Client: The target is a YraN family protein from Acinetobacter. Where does my 92-residue minibinder sit on it?

Target sequence: MMWDTKKIGLWGEATALSYLEQNGFKRLQTRYCSRYGEIDLIVEGNGTILFVEVKVRRSLRYGNASESITITKQRKIIKTAYVFLQEYPVYESYDLRFDAICIQIKQQVAKPILQDFSLLNYDLEWIQDAFNLDEV

Starting binder: MSFRLFFRAMLDVMDEMEKVLEKAKKGGGKKGDKEKAKKEFRRAYLKMIRIMKRFYKENLKDNKGGDKDAKRLSKIMSFAKKFFPLTASKLQ

The two are predicted to dock like this:
Amino acid sequence: MMWDTKKIGLWGEATALSYLEQNGFKRLQTRYCSRYGEIDLIVEGNGTILFVEVKVRRSLRYGNASESITITKQRKIIKTAYVFLQEYPVYESYDLRFDAICIQIKQQVAKPILQDFSLLNYDLEWIQDAFNLDEV
Amino acid sequence: MSFRLFFRAMLDVMDEMEKVLEKAKKGGGKKGDKEKAKKEFRRAYLKMIRIMKRFYKENLKDNKGGDKDAKRLSKIMSFAKKFFPLTASKLQ
């Protein structure tokens, strides 16, 4: 029984957004697109705009997958964020930060018969200032 | 320089840097092509630094507005600075 990658991605973004809203942030955009790329979530709170990348991990088998956002992806996100600020100048004086939210699905859900993602067990990690990754 | 003009200028410089990388990938047979690409990339980087310095200087001349404006400007510029190291690594 394979998880639908598109549906898991949508669930992950919705789960991350709900988490951010519980922490005092408001949704500005989901899946904001520019000619350079896409930003999963853009949220605002306390004079700060967060540009958020959401990652969902489905397996605990082994973690060869690095959690760092690739250099190519970071470049696209920075450009897309600047397009957003051009389009919505009301936010130009806000503080800006690039964050990641990593959601790890637990293997205990391996016996679900339902496609109800609300029954998933998961761990959520909010990595603030994720673009300070120096690769060390 | 306005915030809108600053963002447009920064996007233009970032596009210039990407064009240099693409030319280096396409032309990549000759020994001198990497060194030429590094020089062009460095010129674009210096242009970016000049734009940021001008933006900072011009938007801080009314420094009577307080330290919060300086912090906000510095944060905006710090994200632009992160772009160069990420792009430069592709020329290695």

Consultant: Binder helices 1 and 3 cover a target helix bearing R75, I78, K79, Y82 and L85, along with nearby loops and strand residues L96 and F98. All structures and binding effects here are computed, not measured.

Client: What does the first round, L11->F + R72->K, do?

Consultant: Predicted binding is much weaker. In helix 1, L11 rests against target Y36, K79 and Y82; in helix 3, R72 hydrogen-bonds to the backbone of target S93. The variant has no reliable placement, and either substitution could be responsible. The start remains the working design.

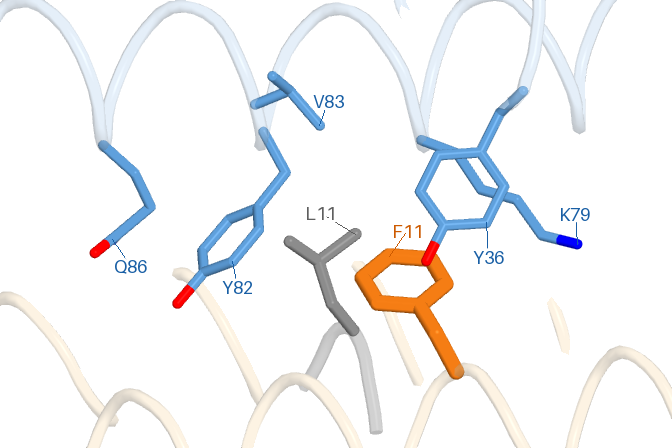
L11->F near target Y36, K79 and Y82, with the old side chain gray, the new orange and target residues blue. Throughout, dashed lines are the polar contacts of just the one model drawn; the description keeps to bonds found in a majority of the models.

Client: And D33->L + D69->Q?

Consultant: Predicted affinity rises, and this becomes the working design. Helices 2 and 3 each lose a negative charge, but neither position steadily touches the target before or after, so contacts don't explain the gain.

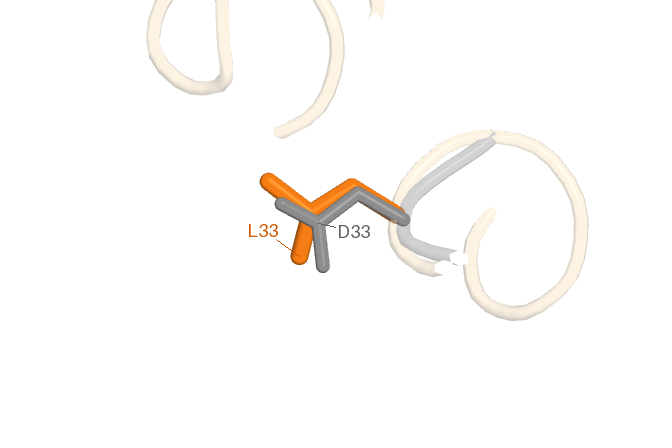
D33->L, with no target residue close enough to draw.

Client: What about F3->M + D15->L + A80->E + L86->M?

Consultant: The calculation strongly disfavors it, finding no dependable pose. Binder D15 hydrogen-bonds to target Y36 and forms a salt bridge with target K79; leucine can do neither. That may matter, as may placing a charge beside target Y82 through A80->E.

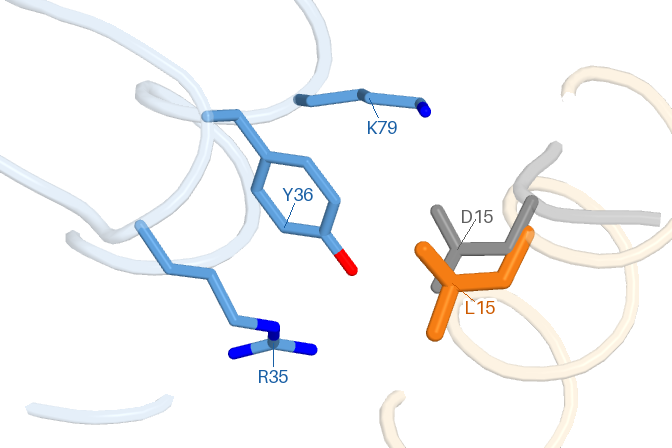
D15->L overlaid on the earlier pose, near target R35, Y36 and K79.

Client: How does L11->Y + K75->H + A80->F + S89->T fare?

Consultant: Predicted affinity falls sharply, and the pose is uncertain. Rings at binder positions 11 and 80 may crowd target Y82, while histidine may not reach the target L96 backbone that binder K75 hydrogen-bonds to.

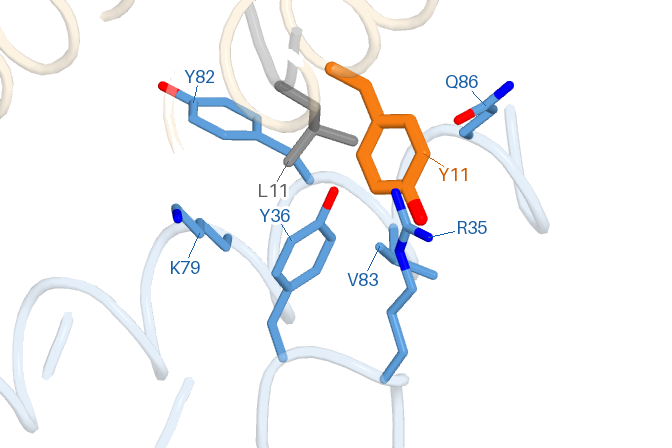
L11->Y near target Y36, K79 and Y82.

Client: And F79->L + F83->I?

Consultant: Predicted binding is weaker. In helix 3, L79 keeps target F98 but loses L96, while I83 stays on target R75, adds a backbone hydrogen bond there and trades K79 for I78. Binder L86 also leaves target I71. The smaller side chains may fill this surface less well than rings.

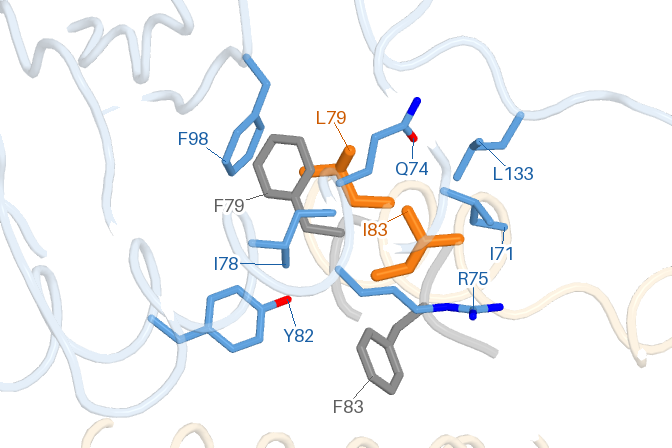
F79->L + F83->I near target R75, I78 and F98.

Client: What happens with L11->V + K82->W?

Consultant: Predicted affinity is lower. Binder K82 only grazes the target, whereas tryptophan lies against target Q74, I78, F131 and V136. However, the shorter V11 loses target K79 and V83. That loss may outweigh the added packing, or tryptophan may itself be unhelpful.

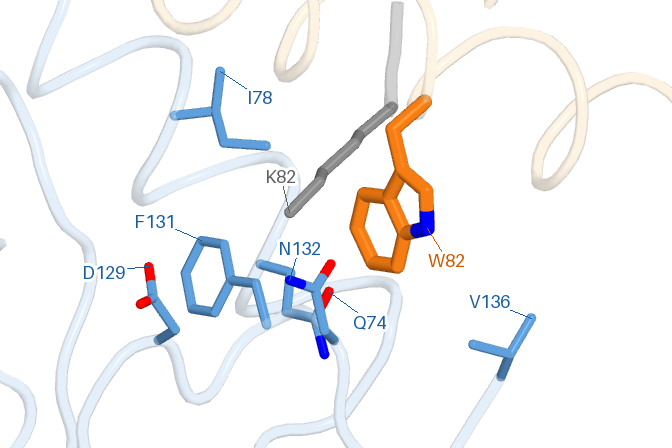
K82->W near target Q74, I78, F131 and V136.

Client: And F7->Y + S89->K?

Consultant: Predicted binding is stronger, so both join the working design. Y7 keeps a helix 1 ring against target Y82 and L85, though contact with Q86 lapses. Binder loop position 89 makes no steady contact either way. Elsewhere, binder K75 gains a salt bridge to target D129. Neither substitution can be credited alone.

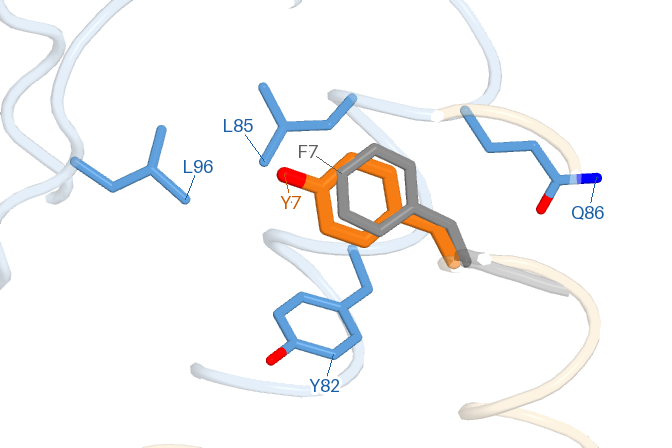
F7->Y near target Y82, L85 and Q86.

Client: What about Y7->W + D15->L + R72->H + K81->V?

Consultant: Predicted affinity drops steeply, with no trustworthy pose. Leucine again removes the binder carboxylate, here paired with target R35 and K79, and tryptophan may be too bulky against target Y82 and L85. The individual effects can't be separated.

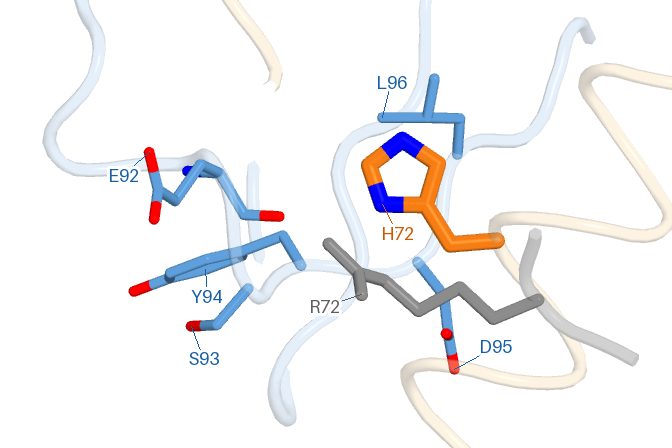
R72->H overlaid on the earlier pose, near target E92, S93 and Y94.

Client: How about M14->R + F79->W?

Consultant: It is heavily disfavored by the calculation, which cannot settle on a placement. Binder M14 lies against target K79 and Y82, so arginine would bring like charges together. Binder F79 fits against target I78 and F98, where a larger ring may lack room.

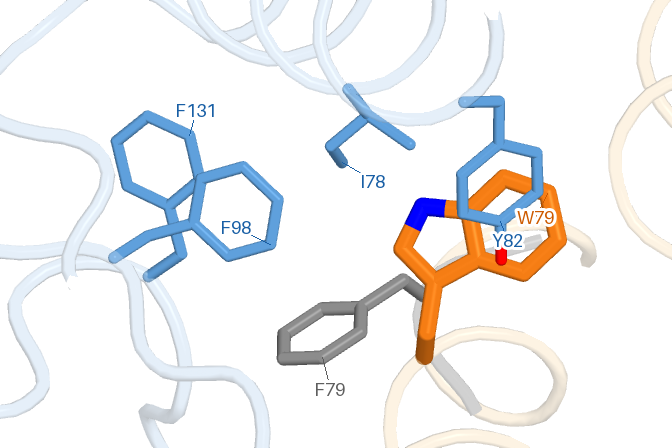
F79->W overlaid on the earlier pose, near target I78 and F98.

Client: And R72->E + K82->T?

Consultant: Predicted binding is far weaker, and the pose is unresolved. In the working design, K82 now stretches along target I71, I78 and F131 and hydrogen-bonds to Q74 and the F131 backbone; threonine probably cannot span that distance. Glutamate also cannot donate binder R72's hydrogen bond to the target E92 backbone.

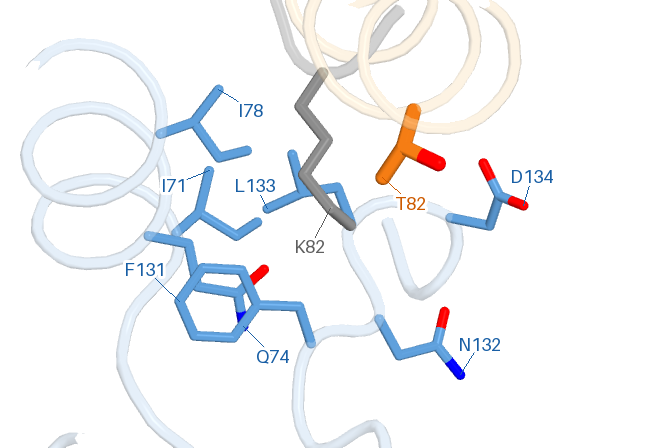
K82->T near target I71, Q74, I78 and F131.

Client: What does Y7->L + D15->E + K75->E + F79->R give?

Consultant: Much lower predicted affinity, without a reliable structure. Reversing binder K75's charge would oppose its partner, target D129, and arginine would put charge against hydrophobic target I78 and F98. The milder D15->E can't be judged in that company.

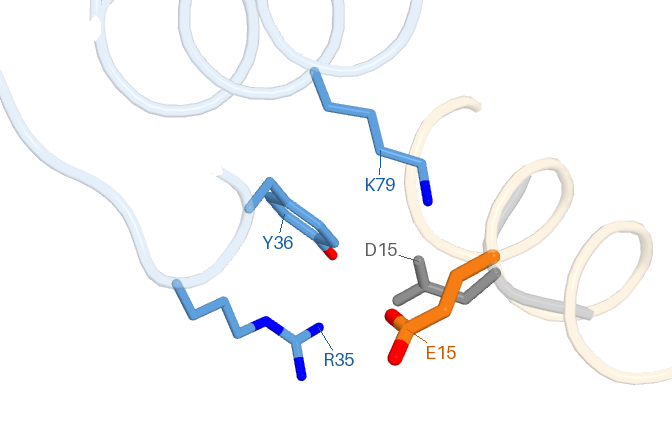
D15->E overlaid on the earlier pose, near target R35, Y36 and K79.

Client: And F3->Y + L11->E + M14->Q + D15->W?

Consultant: The calculation strongly disfavors this set and leaves its placement unclear. Helix 1's L11 and M14, which cover target K79 and Y82, turn polar, while D15 loses the charge behind its salt bridges. Both packing and charge pairing probably suffer.

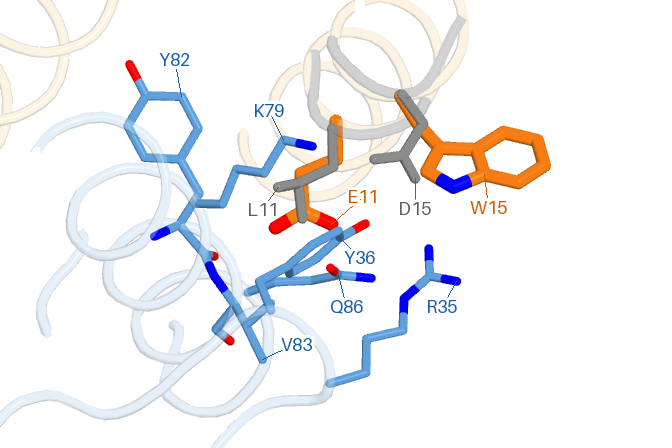
L11->E + D15->W overlaid on the earlier pose, near target R35, Y36, K79 and Y82.

Client: What about F3->N + R8->N + F79->V + F83->Y?

Consultant: Predicted affinity falls a long way, and no convincing pose emerges. The binder gives up F3's ring against target E92 and F79's against target I78 and F98. Lost packing is a plausible cause, though the hydroxyl added near target R75 and K79 could contribute.

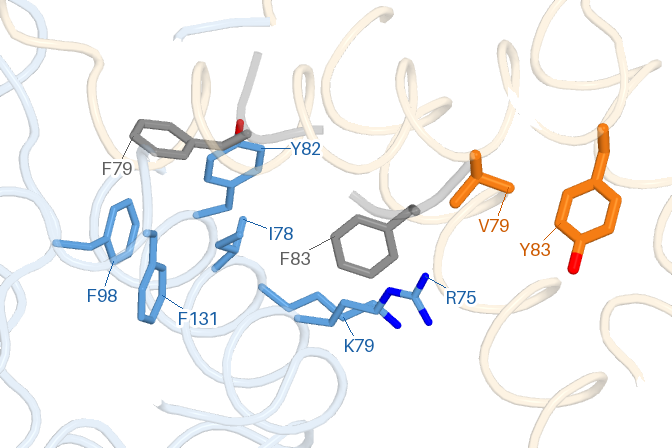
F79->V + F83->Y overlaid on the earlier pose, near target R75, I78, K79 and F98.

Client: How does M52->N + N63->P + R72->H + I76->L fare?

Consultant: Predicted affinity is higher, and all four enter the working design. Where arginine touched target S93 and the E92 backbone, H72 nestles against target L85, E92 and L96 and hydrogen-bonds to the Y94 backbone. L76 keeps isoleucine's contacts and adds packing against target Y82, although binder K75's bridge to target D129 goes.

Binder positions 52 and 63 make no steady contact, so a closer fit of helix 3 is the likelier explanation. R72->H also appeared in a disfavored round, showing how a group's result can mislead about one member.

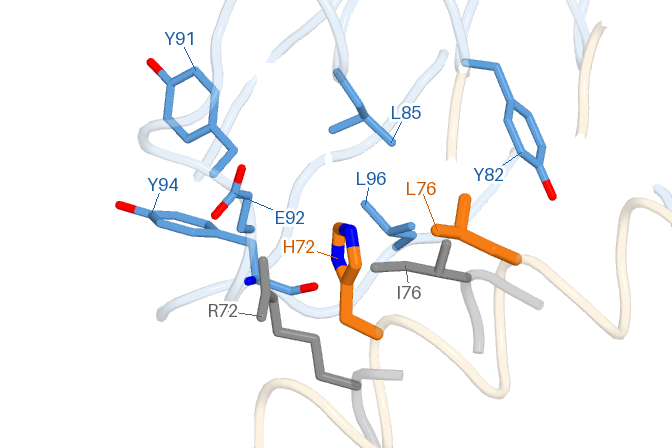
R72->H + I76->L near target Y82, L85, E92, Y94 and L96, with the old binder overlaid on the new pose.

Client: And F3->K + Y7->I + L21->K + H72->M?

Consultant: Predicted binding weakens greatly, leaving the pose in doubt. Binder F3, Y7 and H72 together cover the patch around target L85 and E92, and removing all their rings may undo that fit.

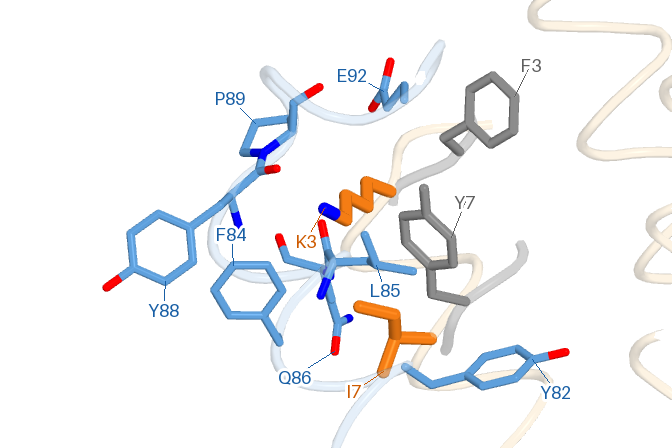
Y7->I + F3->K overlaid on the earlier pose, near target Y82, L85, Q86 and E92.

Client: What happens with Y7->L + M10->T?

Consultant: Predicted affinity is far lower, with no secure placement. Binder Y7 and M10 both lean on target Y82, and the smaller replacements probably leave its ring less covered.

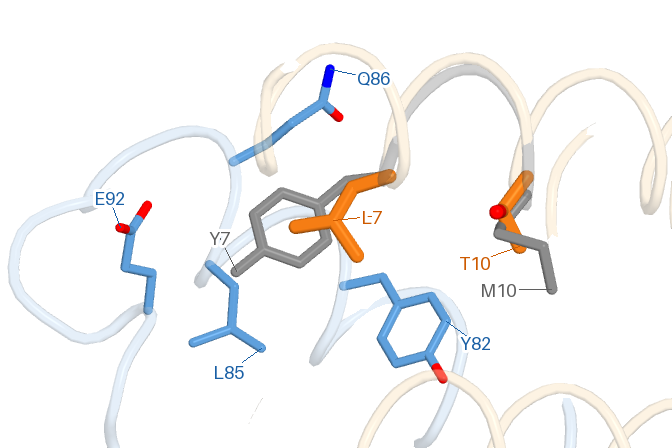
Y7->L + M10->T near target Y82, L85 and Q86.

Client: And Y7->S + E18->D + H72->M + M77->L?

Consultant: Predicted binding is much weaker. S7 keeps target Q86 but loses Y82 and L85. M72 preserves histidine's packing without its hydrogen bond to target Y94, and binder K82 loses target I71, R75 and I78. Any of these losses could contribute.

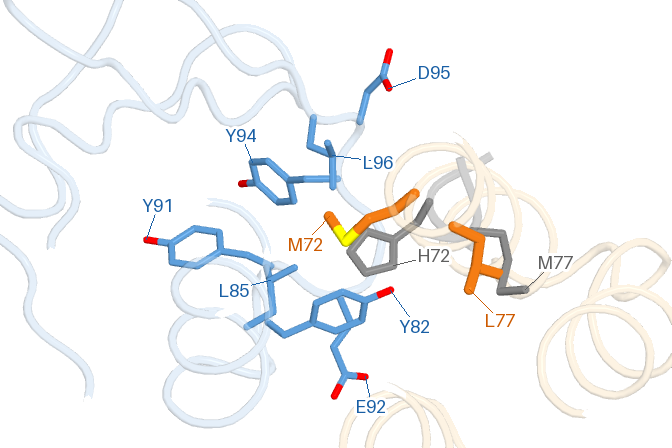
H72->M + M77->L near target Y82, L85, E92, Y94 and L96.

Client: What about E18->D + E58->D?

Consultant: Predicted affinity is essentially unchanged, so the working design stays. The shorter D18 in helix 1 still pairs with target K79, suggesting that either acid serves. Position 58 in helix 2 has no steady target contact.

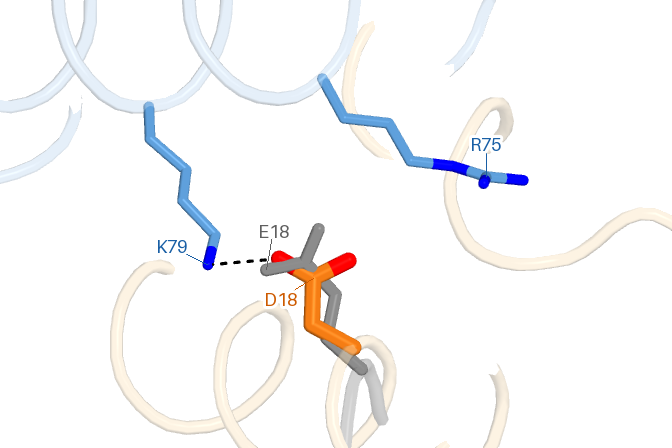
E18->D near target R75 and K79.

Client: Which design comes out best overall?

Consultant: The one carrying F7->Y + D33->L + M52->N + N63->P + D69->Q + R72->H + I76->L + S89->K. Its predicted binding is much stronger than the start's, and its interface is modelled with confidence.

Final binder: MSFRLFYRAMLDVMDEMEKVLEKAKKGGGKKGLKEKAKKEFRRAYLKMIRINKRFYKENLKDPKGGDKQAKHLSKLMSFAKKFFPLTAKKLQ

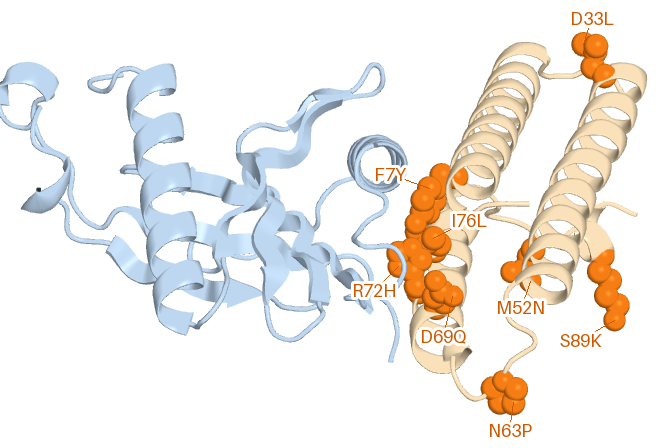
The final complex, with the target pale blue, the binder pale orange and side chains that differ from the start as orange spheres.

Client: So what does this target want from a binder?

Consultant: The predictions favor hydrophobic packing around target Y82, bordered by polar contacts. On binder helix 1, that means tyrosine or phenylalanine at 7, nonpolar M10, L11 and M14, and acids at 15 and 18 facing target K79. On helix 3, they favor H72 and L76 against target L96, phenylalanines at 79 and 83 around target I78, and a long K82 reaching target Q74 and F131.

They disfavor sets that resize binder L11 or F79, remove the ring at 7 or the acid at 15, or put charge into the hydrophobic contacts. Because every round combines substitutions, these preferences for single positions remain inferences.